# Shaping a nanobody against a RelE/StbE mRNA interferase

The target is a RelE/StbE mRNA interferase from Bacillaceae, possibly just one domain of it.

Target sequence: MKDIQKEIEKLNEYLLRFHTQVFFSRNSLQDFKSYSKGQRKQILALIVKQAMKGAMLKPKGNGNQLHPPLHQFAKIKPKSMSLRVIYRLVEKDEIVEMQIIAIGPRDRNEVYEMAKSRIHLFFEEIQQRGT

The site is a helical face offering nonpolar side chains (Y14, F18, L44, A45, L46, V48, M52) alongside polar ones (R17, K41, Q42, K49), bordered by the K77–S80 loop.

Starting nanobody: EVQLVESGGGLVEAGGSLRLSCVASGLTSGPPTMAWFRQVPGQEREFVSHITWSDGSTYYADSVKGRFTISRDNAKNAMYLQMNELKPDDTAVYYCAAVPLDLDRDVDEELYPFWGQGTQVTVSS

Co-folded model of the target and the binder:
Amino acid sequence: MKDIQKEIEKLNEYLLRFHTQVFFSRNSLQDFKSYSKGQRKQILALIVKQAMKGAMLKPKGNGNQLHPPLHQFAKIKPKSMSLRVIYRLVEKDEIVEMQIIAIGPRDRNEVYEMAKSRIHLFFEEIQQRGT
Amino acid sequence: EVQLVESGGGLVEAGGSLRLSCVASGLTSGPPTMAWFRQVPGQEREFVSHITWSDGSTYYADSVKGRFTISRDNAKNAMYLQMNELKPDDTAVYYCAAVPLDLDRDVDEELYPFWGQGTQVTVSS
């Protein structure tokens, strides 16, 4: 479990050259930790792929934007895994930050309900980071 | 900008050999996992092999194990696929792919953000 923070730190060091960072909310970090080591590597690869698209394709360049109340969020929708990653792209000091709110089951209602229930706390966490 | 350029494809008789190359450019540091995939038109893309740059760990699809060998040259940012005992079923477009993570035994093309344009391998009977 302690290696998970280091995995994320190593990922962000690599992504910096692409002007991209990934942030996990407290709730989404717990989601991530609940997956196996192999699944976590796969999830990170999907996150990297999407984050690099966002940085290259200019703002809001992903095609998977969600409906209200999640209209500020989009999803990663792998064909080969039974999960979804719900995230938000934000530009901050010339860095595109991919902010993860939920990782959950492929059943689109379940992960969307998780994300909806977390919206308030998620934005409080973003505000409290103080930048 | 990362670019992957494959070469070495061609026409070869069954039982013959070919060596594919993939040269990466635009990588500034950090070894990626690099992989070969192949595709017959009208079929899904199939994993062939991958190699990590950090320790040289390799992984092969069962269909090519023992016949194909993946290798790397870190100084040239190049990856190679030595293909021996080629069969007509090996006929496909071969693609180079890369990801900046250690992907032990992961065969899913979805995990790779960088792709080359492919090189044709044709094995005649």

Numbering is sequential along each chain, rather than by an antibody scheme. All structures and binding effects here are computed, not measured. Each round modifies the best design so far and is compared with it.

## Round 1: T to Y at position 28, D to S at position 106

What follows from an aromatic ring in CDR1 and one less charge in CDR3?

Prediction: The pair ranks better and is kept. Binder Y28 lies against target R17, which threonine only grazed. S106 gives up aspartate's hydrogen bond to target Q42, while binder L103 gains target K41 and A45. Rings pack well against arginine, but neither substitution can be credited alone.

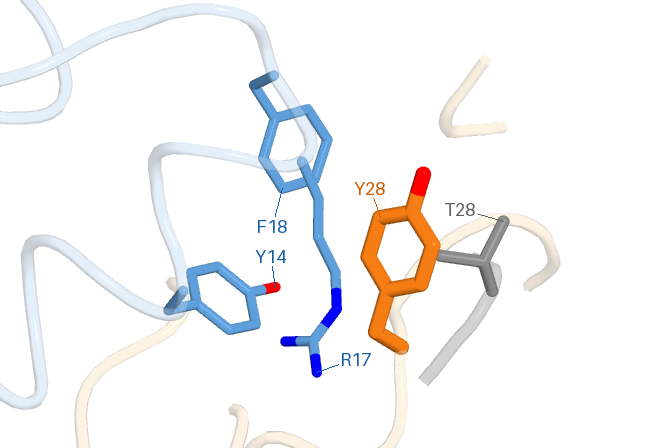
T to Y at position 28 near target Y14, R17 and F18, with the old side chain gray, the new orange and target residues blue. Dashes in these pictures mark polar contacts in a single prediction; the text goes by what most predictions agree on, which may be fewer bonds.

## Round 2: Y to P at position 28

How does proline compare with that tyrosine?

Prediction: It scores below, so tyrosine stays. Binder P28 touches target Y14 in place of R17, apparently a poor exchange in this version of the loop.

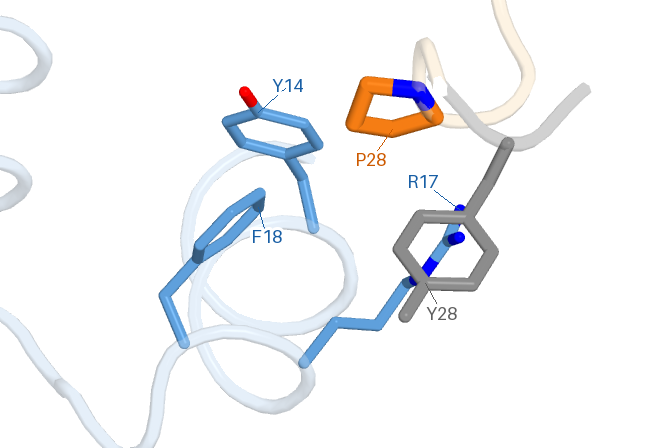
Y to P at position 28 near target Y14, R17 and F18.

## Round 3: L to V at position 101

What does a shorter hydrophobic side chain do in CDR3?

Prediction: The calculation favors it, and it is carried forward. Binder V101 retains target L44 and A45 and adds K41. Binder S106 meets target Q42, though L103 loses target A45. Compact valine may sit more comfortably against this helix.

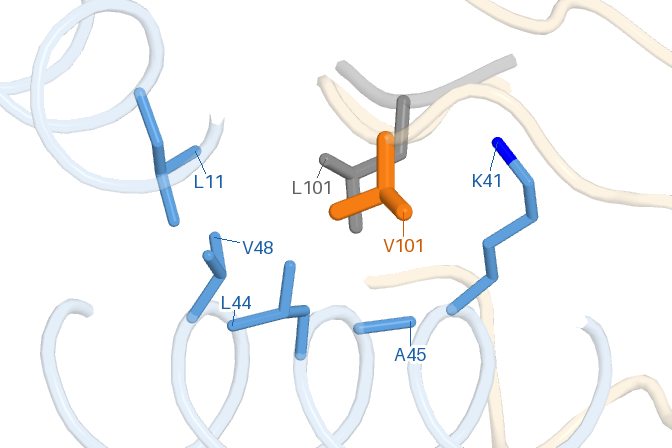
L to V at position 101 near target K41, L44 and A45.

## Round 4: D to L at positions 102 and 104, E to S at position 110, Y to Q at position 112

How does CDR3 respond to shedding three acids and a ring?

Prediction: The variant ranks far worse and is dropped. No reliable binding arrangement emerges. Binder E110 had hydrogen-bonded to target S80 and the K79–S80 backbone, whereas the other three residues only brushed the target. Shortening E110 is a plausible but unisolated cause.

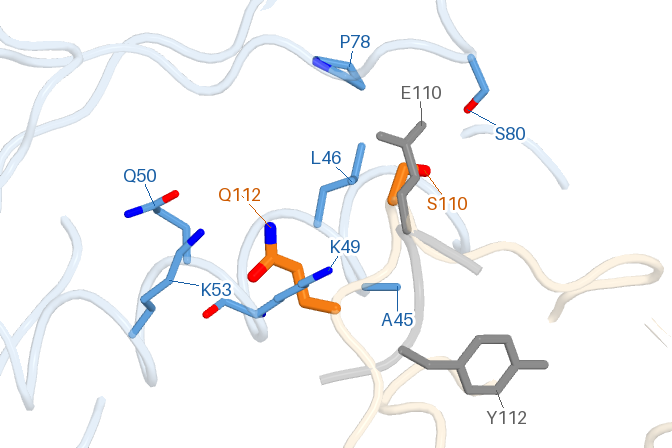
E to S at position 110 and Y to Q at position 112, overlaid on the earlier pose near target K49, P78 and S80.

## Round 5: Y to P at position 28, P to A at position 32, V to T at position 107, D to N at position 108

What happens when proline 28 comes with other changes in both loops?

Prediction: This set scores above the best design so far and replaces it. Binder P28 again trades target R17 for Y14, N108 preserves the hydrogen bond to target S80, and A32 and T107 make no lasting contact. Binder P113 and F114 gain target M52 and F18, respectively. Since proline alone was disfavored, its companions probably matter.

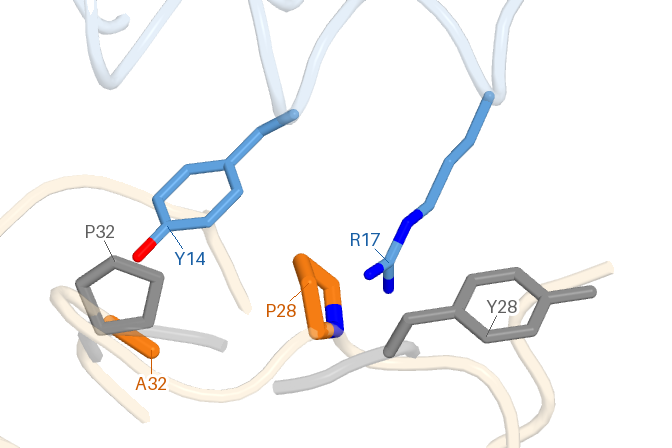
Y to P at position 28 and P to A at position 32 near target Y14 and R17.

## Round 6: N to Y at position 108, L to E at position 111

What comes of adding a ring and a charge to CDR3?

Prediction: Computed binding is reduced, and both are discarded. Binder Y108 touches target S80 without asparagine's hydrogen bond. E111 bonds to target Q42 and S80, but places a charge against nonpolar A45 and L46, which may cost more than those bonds repay.

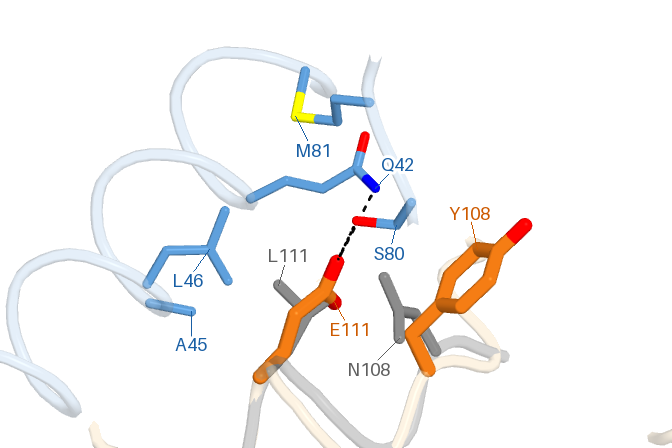
L to E at position 111 and N to Y at position 108 near target Q42, A45, L46 and S80.

## Round 7: S to I at position 29, V to Q at position 99, D to E at position 104, L to Y at position 111

How do four larger side chains fare?

Prediction: They score far below and are not kept. The model cannot place the binder with confidence. Binder V99 and L111 both rested on target A45, so bulkier, more polar replacements may fit poorly there.

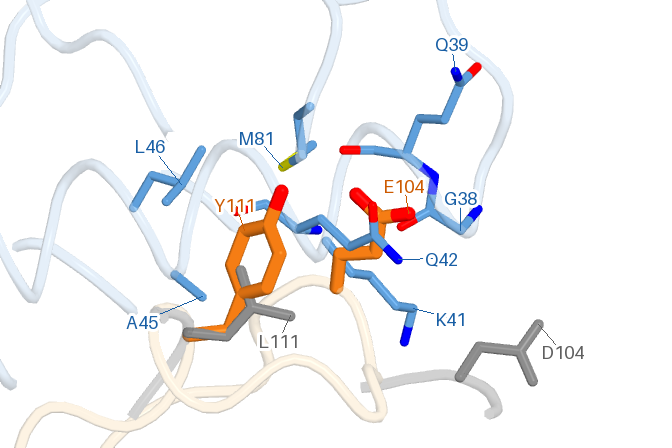
L to Y at position 111 and D to E at position 104, overlaid on the earlier pose near target K41, Q42, A45 and L46.

## Round 8: S to N at position 29, D to L at position 102, L to T at position 103, L to F at position 111

What if position 111 becomes aromatic but stays nonpolar, amid three other substitutions?

Prediction: The calculation strongly disfavors the set, which is dropped. The binder shifts: L102 trades a backbone hydrogen bond to target K41 for packing around target Y14, T103 meets target L44 and A45, and F111 adds target M81. Binder V99, P100 and V101 each lose a contact, suggesting that the new packing displaces a better fit.

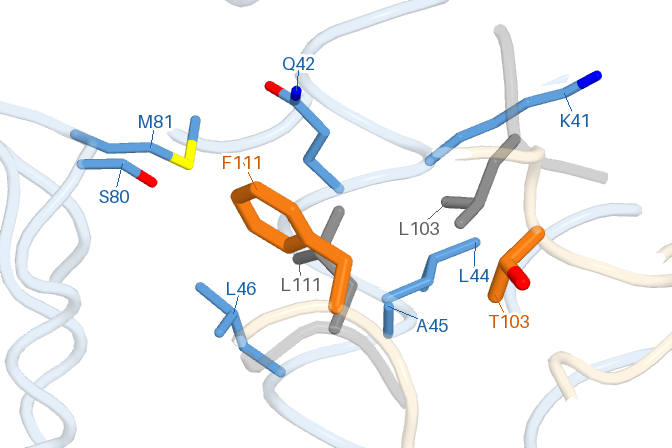
L to F at position 111 and L to T at position 103 near target L44, A45, L46 and M81.

## Round 9: G to S at position 26, G to Q at position 30, D to G at position 102, L to K at position 111

What is the effect of redistributing glycines and introducing lysine?

Prediction: The design ranks far worse and is set aside. Its placement is uncertain. Lysine would bring positive charge to a lysine-rich surface where binder L111 covered target A45 and L46, though altered loop flexibility could also contribute.

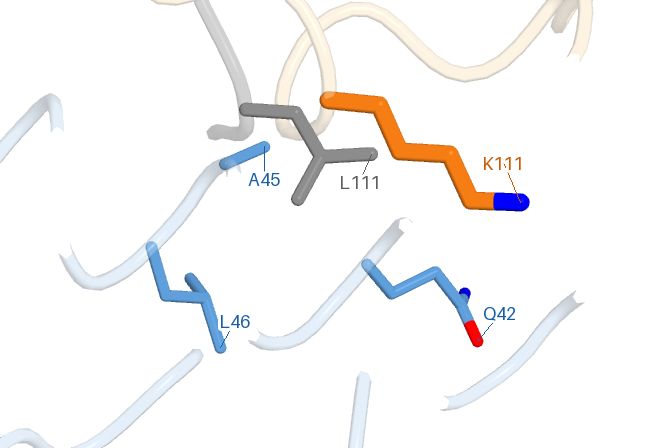
L to K at position 111 near target Q42, A45 and L46.

## Round 10: P to V at position 31

Does this CDR1 proline matter?

Prediction: Computed binding is essentially unchanged, and proline stays. Binder V31 lacks its contact with target K10, which seems dispensable here.

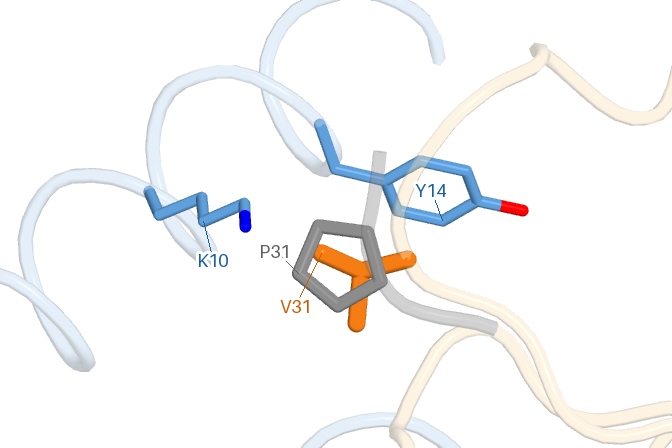
P to V at position 31 near target K10 and Y14.

## Round 11: S to V at position 29

How does CDR1 take a small branched side chain?

Prediction: Modelled binding is improved, and valine is kept. Binder V29 only skims target Y14 and R17, but P28 gains a backbone hydrogen bond to Y14, A32 packs against that ring, and P100 reaches target L15. Valine probably works indirectly, by shaping the loop.

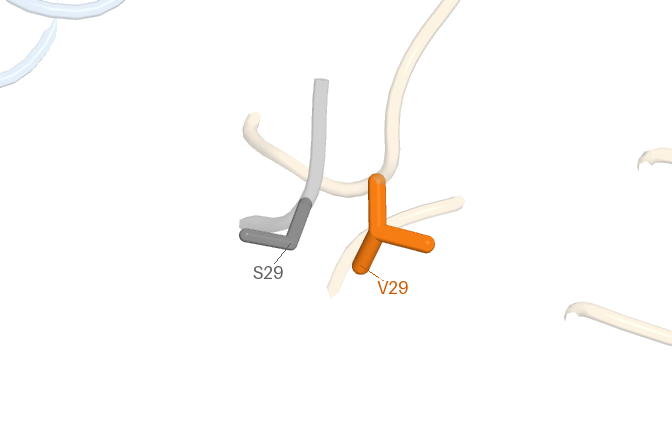
S to V at position 29, with no target residue close enough to draw.

## Round 12: P to V at position 113

What does the same amino acid do late in CDR3?

Prediction: It ranks about level, so proline remains. Binder V113 keeps target K49 and adds M52, without evident benefit.

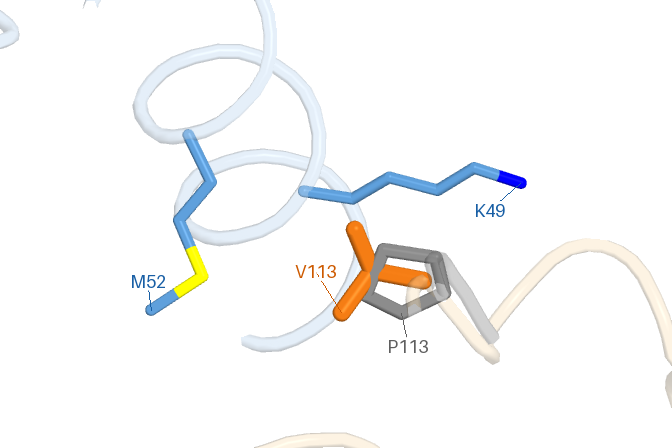
P to V at position 113 near target K49 and M52.

## Round 13: G to S at position 30, P to L at position 31, S to D at position 106, P to V at position 113

How does valine 113 fare with a restored aspartate and an altered CDR1?

Prediction: The combination ranks worse and is discarded. Binder D106 regains its bond to target Q42, but L31 loses proline's contact with target Y14, and P28 leaves both Y14 and R17. Since V113 alone was neutral, the loosened CDR1 is a reasonable suspect.

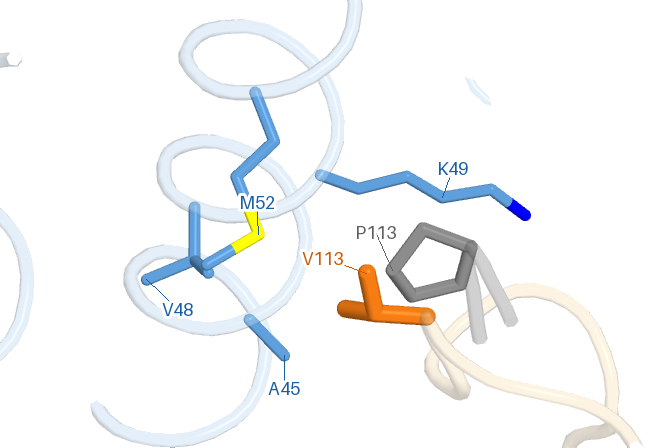
P to V at position 113 near target V48, K49 and M52.

## Round 14: P to R at position 28, P to F at position 113

What happens when two prolines give way to large side chains?

Prediction: The pair is disfavored by the calculation and dropped. Binder F113 extends to target M52, K53 and M56, but R28 loses the backbone bond to target Y14 and its packing on Y14 and R17. Repulsion from R17 may contribute.

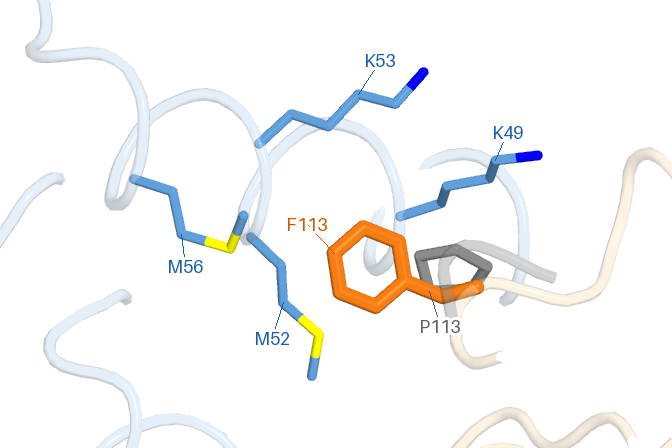
P to F at position 113 near target K49, M52, K53 and M56.

## Round 15: T to R at position 52

What does a long, charged side chain do in CDR2?

Prediction: It scores below, and threonine stays. Binder T52 had no steady contact, whereas R52 approaches target K41, likely repelling it. Binder A32 and P100 also lose packing on the target.

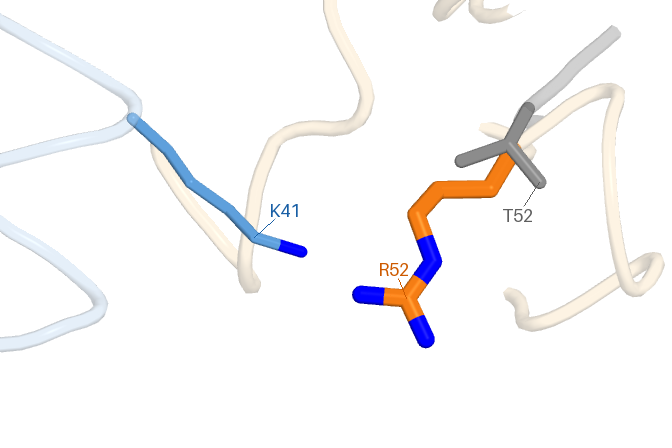
T to R at position 52 near target K41.

## Round 16: P to L at position 28, V to E at position 101, D to T at position 104, P to Q at position 113

How does the binder respond to an acid at 101 and two fewer prolines?

Prediction: It ranks far worse, and the substitutions are dropped. No dependable pose is found. Glutamate would put charge where binder V101 met nonpolar target L44, A45 and V48, a likely penalty among several changes.

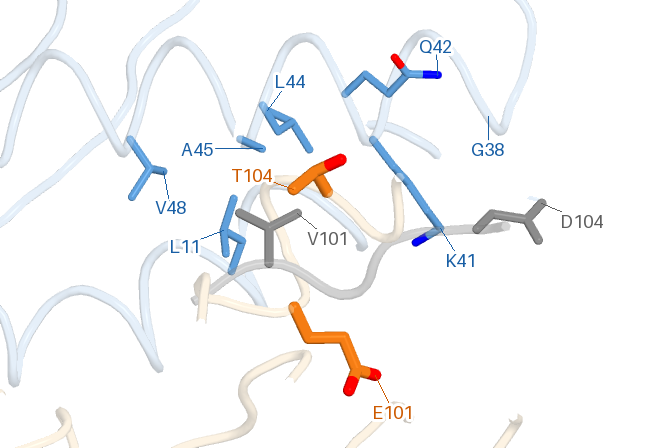
V to E at position 101 and D to T at position 104, overlaid on the earlier pose near target K41, L44, A45 and V48.

## What this target wants

The best design comes from round 11. It ranks far better than the start, with a confidently predicted interface.

Final sequence: EVQLVESGGGLVEAGGSLRLSCVASGLPVGPATMAWFRQVPGQEREFVSHITWSDGSTYYADSVKGRFTISRDNAKNAMYLQMNELKPDDTAVYYCAAVPVDLDRSTNEELYPFWGQGTQVTVSS

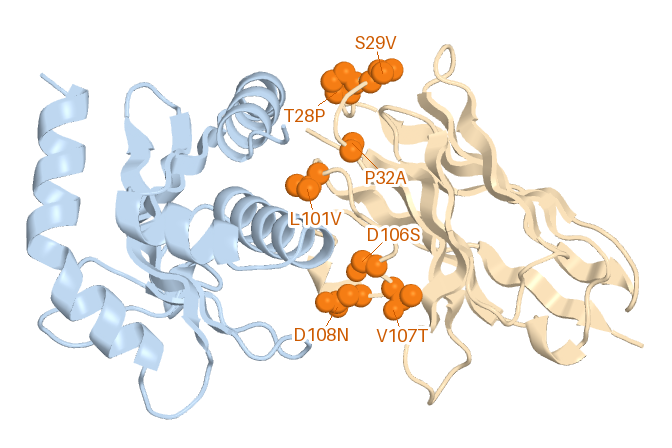
The final complex, with the target pale blue, the binder pale orange and side chains that differ from the start as orange spheres.

The predictions favor compact nonpolar CDR3 residues against the helices: binder V99 on target A45, P100 on target Y14, L15, F18, V48 and M52, V101 on target L44, A45 and V48, and L111 on target Q42, A45 and L46. At the edge, they retain binder N108 and E110 as hydrogen-bond partners for the target loop around S80. In CDR1, they favor valine at 29, with binder P28, P31 and A32 gathered around target Y14.

The calculations argue against positive charge near target K41, and tolerate valine at binder position 113 without rewarding it. Less certainly, because these changes came in groups, they disfavor charge at 101, charged or aromatic residues at 111, shortening E110, and extra contacts gained at the expense of the central fit.